Designing a nanobody against a DUF4783 domain-containing protein

The nanobody covers a face of beta strands and neighbouring loops on its target, a DUF4783 domain-containing protein from Bacteroidota. Tyrosines and aliphatic side chains share this surface with charges of both signs.

Target sequence: MPAVLIAFSSLTGNAQEQPRIPGGISIAIKAGNSAELAKYLNSTVELLLLDKEDFYKKNVAETILRDFFNEYRTKDFTIRHQGAKNDAQYAIGNLKTEKGDFRVYFLLKKINNELLIHQIRIEPDNGR

Starting nanobody: QVQLQESGGGLVQAGGSLRLSCAASGFISRAIELGWYRQAPGKEREFVAAIVFGEFEIYADSVKGRFTISRDNAKNTVYLQMNSLKPEDTAVYYCAAHLYARGRDTDYWGQGTQVTVSS

Computed backbone of the complex, before any changes:
Amino acid sequence: MPAVLIAFSSLTGNAQEQPRIPGGISIAIKAGNSAELAKYLNSTVELLLLDKEDFYKKNVAETILRDFFNEYRTKDFTIRHQGAKNDAQYAIGNLKTEKGDFRVYFLLKKINNELLIHQIRIEPDNGR
Amino acid sequence: QVQLQESGGGLVQAGGSLRLSCAASGFISRAIELGWYRQAPGKEREFVAAIVFGEFEIYADSVKGRFTISRDNAKNTVYLQMNSLKPEDTAVYYCAAHLYARGRDTDYWGQGTQVTVSS
């Protein structure tokens, strides 16, 4: 039993310097996988996607995202900024598709120990 | 409509400090991104700092630890505190707001304020 290794691992405490959103979100977007992304959605999510702009139940938001990924086939996705403050986390990423590039914003909230997406915004990347 | 007005630019020696202000007319409390960009002569405009979702402060790597963004909602104003200034910080600084409007994305830009850092 290497108790020394376990004790040193639990004592370091320095892993929390830069909070990150769940990695599965980035993986799902890179794959254009709306069903996988939907696992991270709150039951009602604000989705701002091109000309669609409302609160949607998770299953409707998944359908809208699926239609988007089908039309705008993903080439790459990169997180540019991310962080946390209080019970919220955010990320901003760049999504490259066969039909153009997009800036993607995520807002996540931790409610009842669940960290879920409460807002997604996808908009054309205008060089900001 | 939103109008943005920058102030606080000027000439400062390297290592010095300046505080930029951006006063807004109109509703910026709902801005998705509110912050600062800069453009040096002959270069592309680049991101400096922003408040995202009204809450998260983000910074370009080149200014982290030296610049601090903040806002005063009562005055409808966003600030950029610039410390430990370097000659490479010389640029026109623009206040920018990206507002969410139903059915429309809208970017607003100020006219810019010159910051010159002498060695």

All structures and binding changes here are computed, and none has been checked by experiment. Numbering runs sequentially along each chain, without an antibody scheme. Each trial makes swaps in the best binder so far, called the reference.

1. Q: The binder's CDR2 residue Phe53 rests against target Tyr90, Tyr105, Phe106, Leu107 and Gln119. True or false: isoleucine in place of Phe53 would cost predicted binding. A: True, much is lost. The variant has no reliable placement, probably because a smaller, branched side chain cannot cover the patch as the ring does.

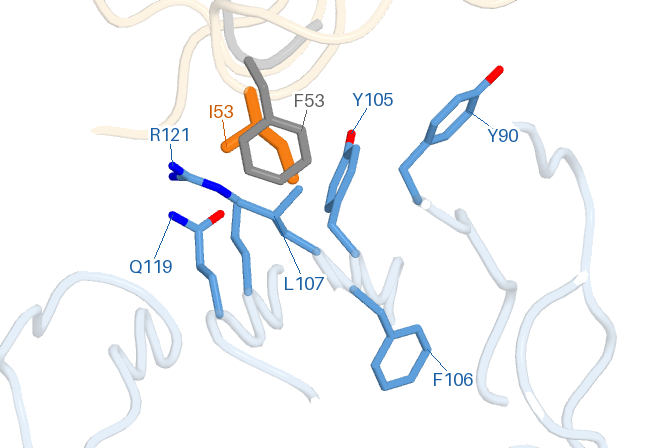
Isoleucine in place of Phe53 near target Tyr105 and Leu107, with the old side chain gray, the new one orange and target residues blue. Dashes in these pictures mark polar contacts in a single prediction; the text counts only contacts that most of the models share.

2. Q: Beside Phe53, binder Val52 touches target Ile92. Tell me whether isoleucine in place of Val52, with leucine in place of Phe53, affects binding. A: It seems to: predicted binding weakens. No dependable complex emerges. Losing the ring may matter, but the swaps are not separated here.

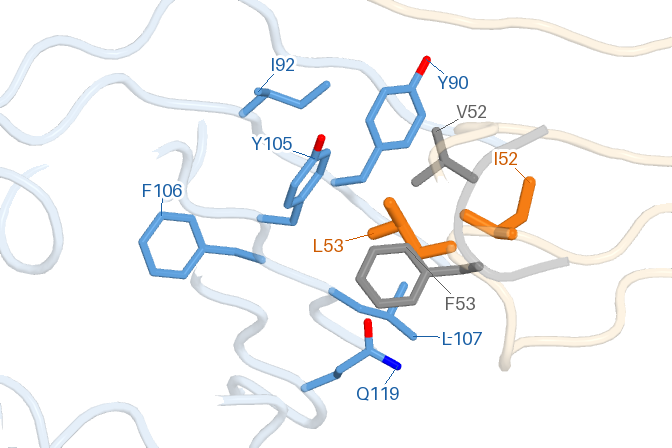
Isoleucine in place of Val52 and leucine in place of Phe53, near target Tyr90, Ile92 and Tyr105.

3. Q: The binder's CDR2 residue Glu55 lies against target Lys85 and makes a backbone hydrogen bond to it. Does aspartate in place of Glu55 give a stronger predicted binder than the reference? A: Yes, stronger, and it becomes the reference. Asp55 keeps the hydrogen bond and gains a salt bridge to Lys85, while binder Glu57 loses its own. The shorter acid may fit better, though this trade only partly explains the gain.

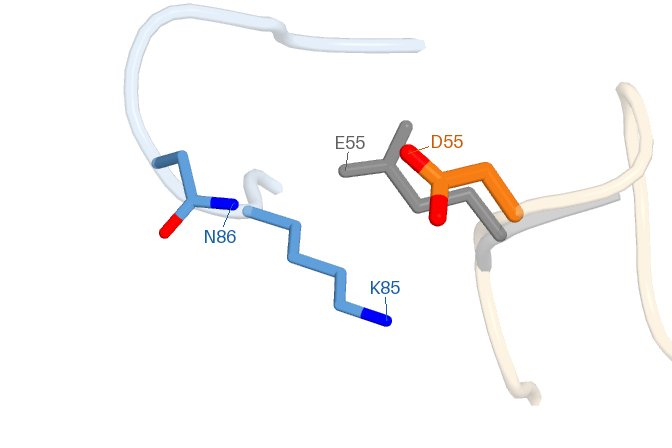
Aspartate in place of Glu55, near target Lys85 and Asn86.

4. Q: Binder Arg30, in CDR1, has no steady contact, while Phe56, in CDR2, touches target Ala84, Lys85, Ala88, Gln89, Tyr90 and Leu107. True or false: valine in place of Arg30, with leucine in place of Phe56, would cost predicted binding. A: True, and heavily. The binder's position becomes uncertain. The lost ring is a plausible cause, but neither swap is isolated.

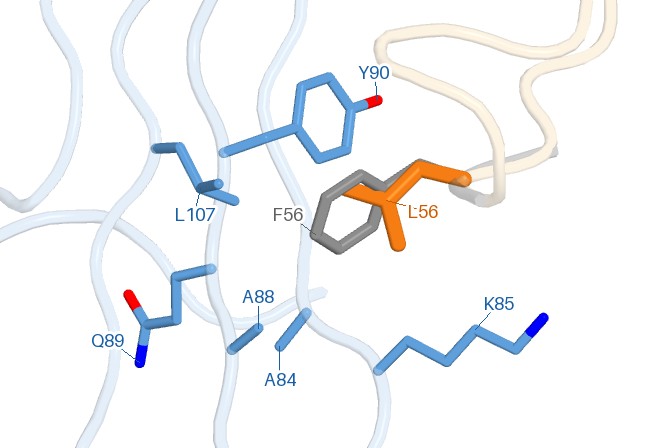
Leucine in place of Phe56, overlaid on the earlier pose near target Lys85, Tyr90 and Leu107.

5. Q: The binder's CDR1 residue Glu33 forms salt bridges with target Arg103 and Arg128 and a hydrogen bond with Tyr105. Tell me whether aspartate in place of Glu33 affects binding. A: It seems to: predicted binding falls sharply. No convincing arrangement is found. The charge is unchanged, so the shorter side chain probably fails to reach its partners.

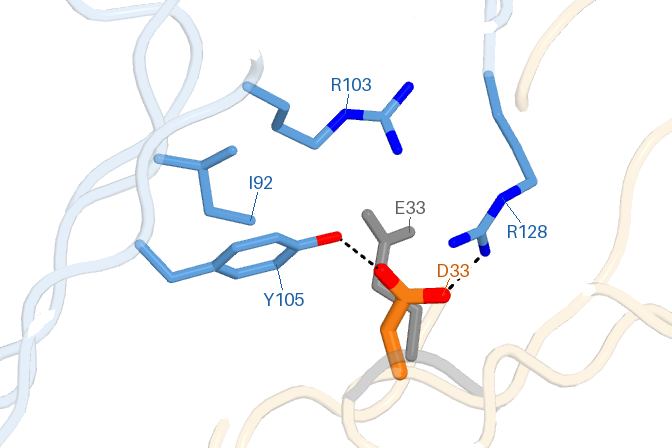
Aspartate in place of Glu33, near target Arg103, Tyr105 and Arg128.

6. Q: Binder Ile32, in CDR1, leans on target Tyr105 and Arg121. Is the variant with serine in place of Ile32 predicted to bind more strongly? A: Yes, much more strongly, and it becomes the reference. Ser32 still touches Tyr105 and adds hydrogen bonds to target Arg121 and Glu123, while binder Phe53 trades target Tyr90 for Arg121. A small hydroxyl likely suits these charged neighbours better than a bulky hydrocarbon.

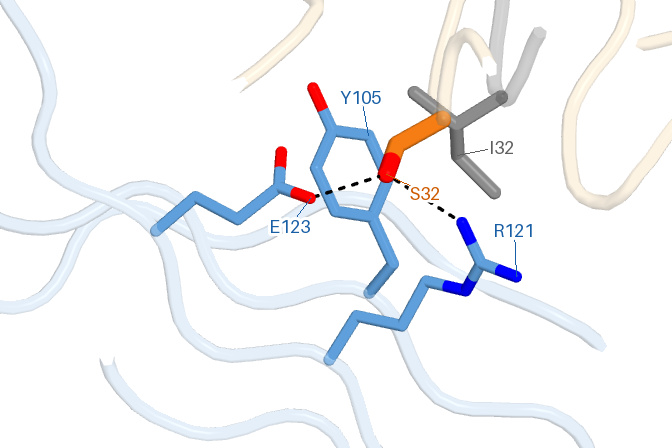
Serine in place of Ile32, near target Tyr105, Arg121 and Glu123.

7. Q: Binder Phe53 now meets target Tyr105, Phe106, Leu107, Gln119 and Arg121. True or false: valine in place of Phe53 would cost predicted binding. A: True, by a wide margin. The variant cannot be placed reliably, again suggesting that a nonpolar side chain needs the ring's breadth here.

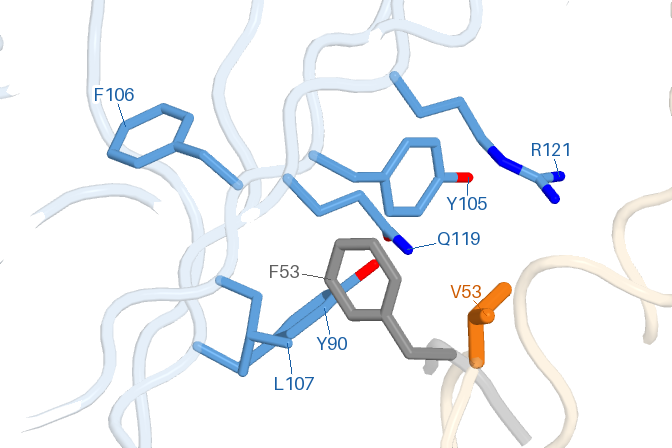
Valine in place of Phe53, near target Tyr105, Leu107 and Arg121.

8. Q: Binder Ile58, in CDR2, touches target His81, Gln82, Tyr90 and Ile92. Binder His98, in CDR3, touches target Arg103 and Tyr105 and hydrogen-bonds to Glu123 and the Pro124 backbone. Tell me whether threonine in place of Ile58, with valine in place of His98, affects binding. A: It seems to: predicted binding weakens greatly. Thr58 keeps only His81, Val98 merely grazes the target, and the binder shifts, losing its Glu33 salt bridge to Arg103. Either smaller side chain could be responsible.

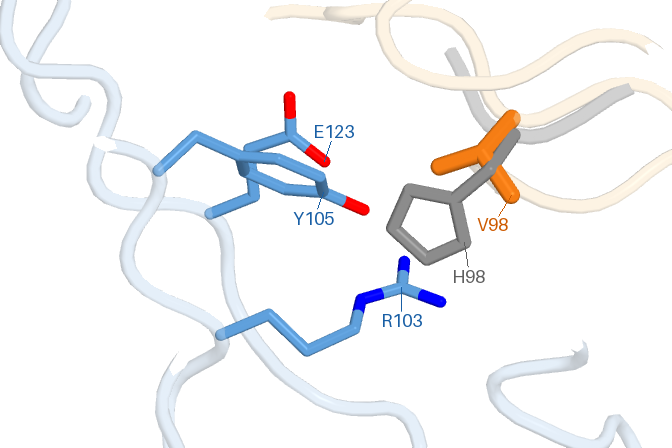
Valine in place of His98 near target Arg103, Tyr105 and Glu123, with the old binder overlaid on the new pose.

9. Q: Binder Glu33 engages target Ile92, Arg103 and Tyr105, while binder Tyr100, in CDR3, lies against target Leu50, Asp51, Glu123 and Pro124. Does glutamine in place of Glu33, with arginine in place of Tyr100, give a stronger predicted binder? A: No, far weaker. No trustworthy complex results. Removing an acid and adding a base may both be unfavorable near the target's arginines.

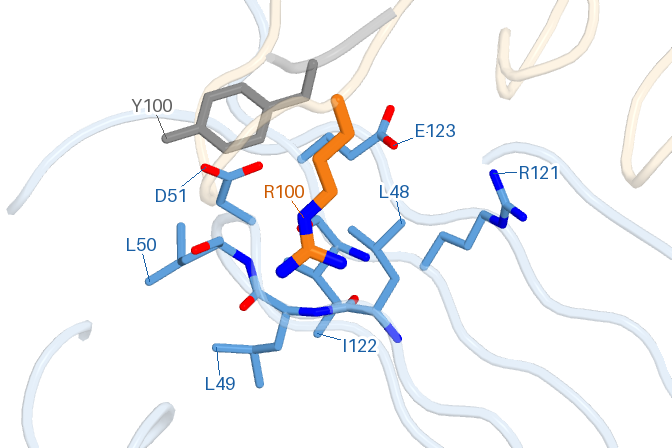
Arginine in place of Tyr100, overlaid on the earlier pose near target Leu50, Arg121 and Glu123.

10. Q: Binder His98 hydrogen-bonds to target Glu123 and the Pro124 backbone. True or false: arginine in place of His98 would cost predicted binding. A: False; it stays about level, and the reference is unchanged. Arg98 keeps the Pro124 bond and forms a salt bridge with target Asp125. Losing the Glu123 bond and approaching the target's positive Arg103 may offset that gain.

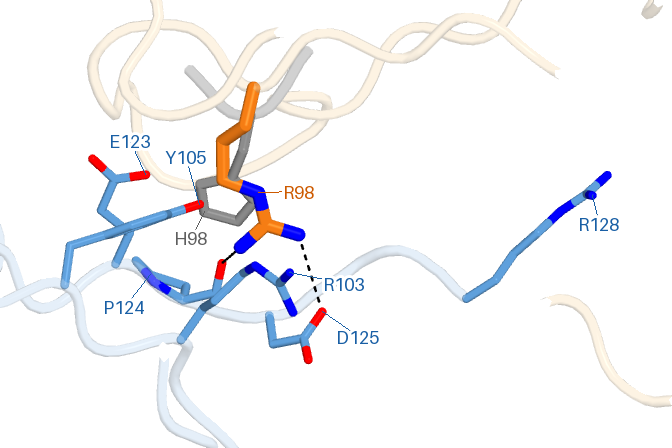
Arginine in place of His98, near target Arg103, Glu123, Pro124 and Asp125.

11. Q: Binder Tyr100 sits against target Leu50, Asp51, Glu123 and Pro124. Tell me whether arginine in place of Tyr100, alone, affects binding. A: It seems to: predicted binding drops steeply. The docking is unresolved. Despite the nearby acids, the leucine and proline probably favor a broad ring over a flexible cation.

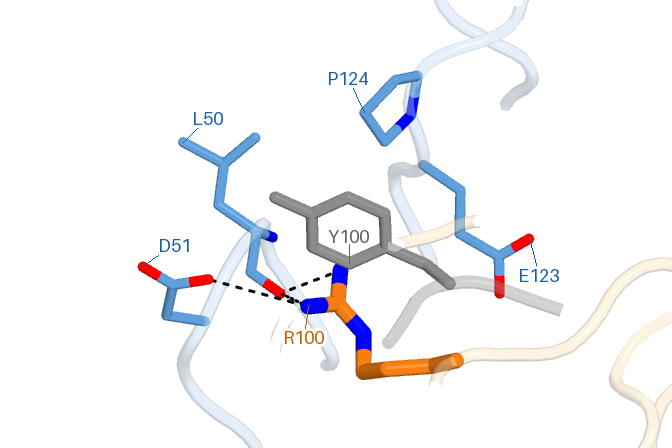
Arginine in place of Tyr100, near target Leu50, Asp51, Glu123 and Pro124.

12. Q: Binder Phe56 nestles among target Lys85, Ala88, Tyr90 and Leu107. Is the variant with glutamate in place of Phe56 a stronger predicted binder? A: No, much weaker. It finds no clear binding position. An acid might pair with the lysine, but likely suits the rest of this mostly nonpolar patch poorly.

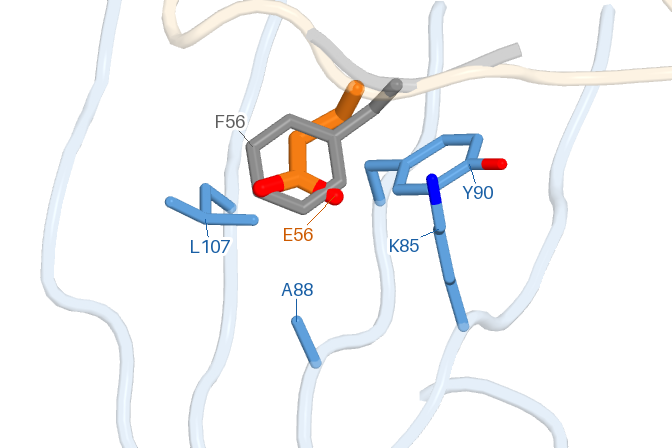
Glutamate in place of Phe56, near target Lys85, Ala88, Tyr90 and Leu107.

13. Q: With Ser32 now beside it, binder Glu33 still bonds to target Arg103 and Tyr105. True or false: aspartate in place of Glu33 would cost predicted binding in this setting. A: True, the loss is again large. Placement is unreliable, and glutamate's reach appears to matter with either neighbour.

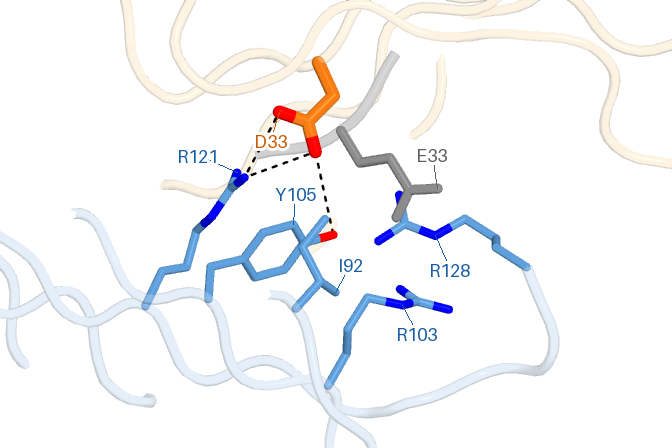
Aspartate in place of Glu33, near target Ile92, Arg103 and Tyr105.

14. Q: Binder Glu57, in CDR2, now has a salt bridge to target Lys85 and a backbone hydrogen bond to Tyr90. Tell me whether aspartate in place of Glu57 affects binding. A: It seems to: predicted binding is far weaker. The new contacts are uncertain. Perhaps a shorter acid cannot reach the lysine while the backbone holds its place.

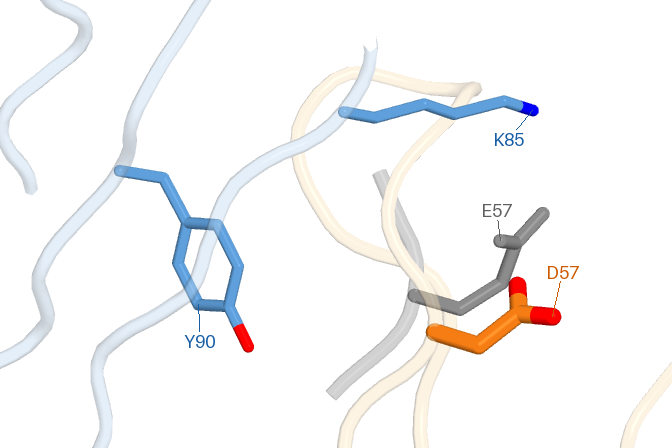
Aspartate in place of Glu57, near target Lys85 and Tyr90.

15. Q: Binder Val52 touches target Tyr90, Ile92 and Tyr105, and binder His98 bonds to target Glu123 and Pro124. Does isoleucine in place of Val52, with arginine in place of His98, give a stronger predicted binder? A: Yes, stronger, and both swaps enter the reference. Ile52 keeps the same partners, Arg98 pairs with target Asp125, and the binder's framework Lys64 bonds to the target's Gln82 backbone. Since Arg98 alone changes little, isoleucine's extra bulk probably helps, by itself or together with the arginine.

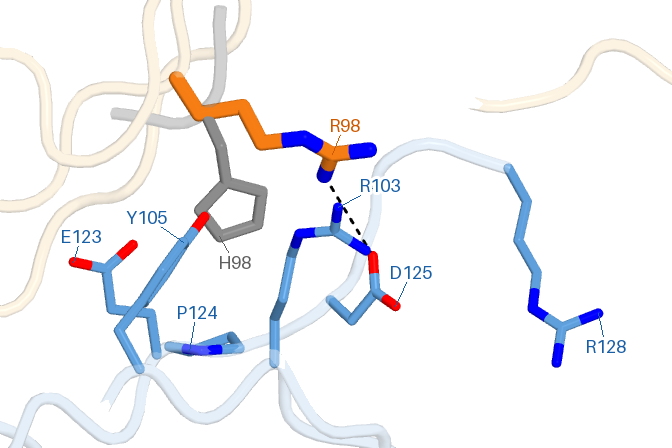
Arginine in place of His98, near target Arg103, Tyr105 and Asp125.

16. Q: Binder Ser32 hydrogen-bonds to target Arg121 and Glu123, and binder Asp55 pairs with target Lys85. True or false: isoleucine in place of Ser32, with glutamate in place of Asp55, would cost predicted binding. A: True, a great deal. The binder shifts, and those hydrogen bonds and that salt bridge disappear. This fits the earlier gains from the opposite swaps, though each one's share is unknown.

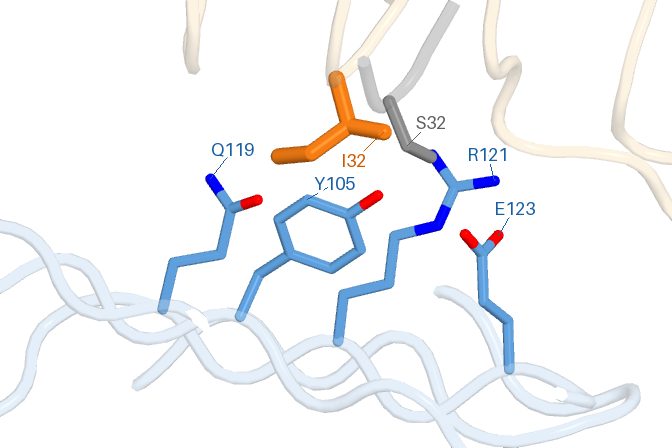
Isoleucine in place of Ser32, near target Tyr105, Arg121 and Glu123.

17. Q: Binder Phe53 covers the patch around target Tyr105 and Leu107, while binder Asp105, in CDR3, hydrogen-bonds to target Asn126. Tell me whether serine in place of both Phe53 and Asp105 affects binding. A: It seems to: predicted binding declines severely. No credible complex forms. Earlier trials suggest that losing the ring could suffice, leaving Asp105's importance unsettled.

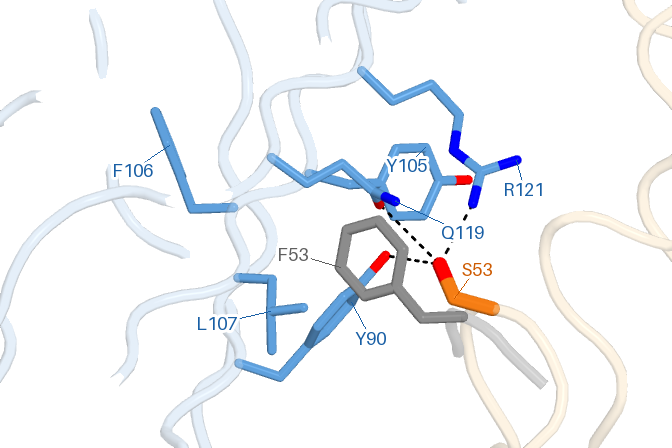
Serine in place of Phe53, near target Tyr105, Phe106 and Leu107.

18. Q: Binder Gly103, in CDR3, only brushes target Leu50 and Asp51. Is the variant with serine in place of Gly103 a stronger predicted binder? A: No, about equivalent, so the reference stands. Ser103 makes no lasting contact, which may explain the tolerance. Binder Asp55 loses its salt bridge to target Lys85 without evident cost.

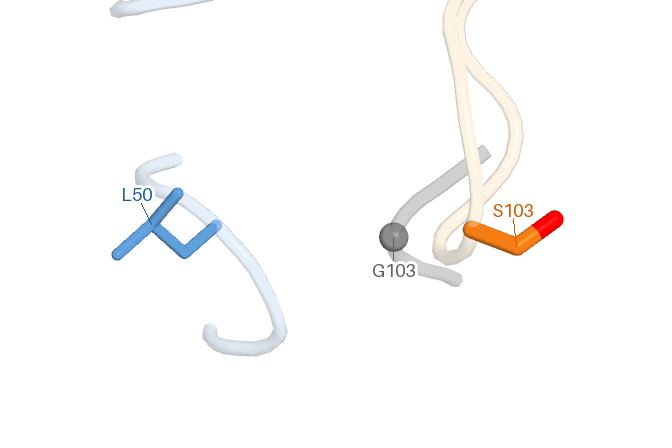
Serine in place of Gly103, near target Leu50.

The best design comes from trial 15 and carries Ser32, Ile52, Asp55 and Arg98. It is predicted to bind far better than the starting nanobody, and its interface is modelled with confidence.

Final sequence: QVQLQESGGGLVQAGGSLRLSCAASGFISRASELGWYRQAPGKEREFVAAIIFGDFEIYADSVKGRFTISRDNAKNTVYLQMNSLKPEDTAVYYCAARLYARGRDTDYWGQGTQVTVSS

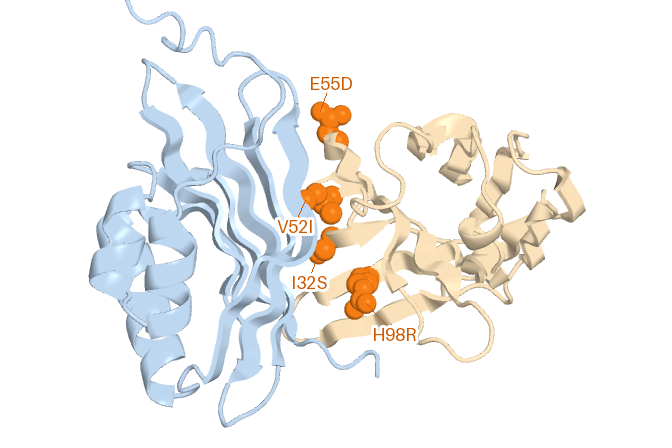
The final complex, with the target pale blue, the binder pale orange and side chains that differ from the start as orange spheres.

Against this target, the predictions favor aromatic rings at binder positions 53 and 56, over the strands around target Leu107, and at binder position 100, against target Leu50 and Pro124. Isoleucines at binder positions 52 and 58 suit target Tyr90 and Ile92, although that evidence comes from paired swaps.

Among polar residues, they favor a small hydroxyl at binder position 32 for target Arg121 and Glu123, and a full-length glutamate at 33 for target Arg103 and Tyr105. Near target Lys85, the binder does best with aspartate at 55 and glutamate at 57. Binder position 98 accepts histidine or arginine. The changes to avoid are replacing the rings with aliphatic or charged side chains, shortening either glutamate, and returning a bulky hydrocarbon to position 32.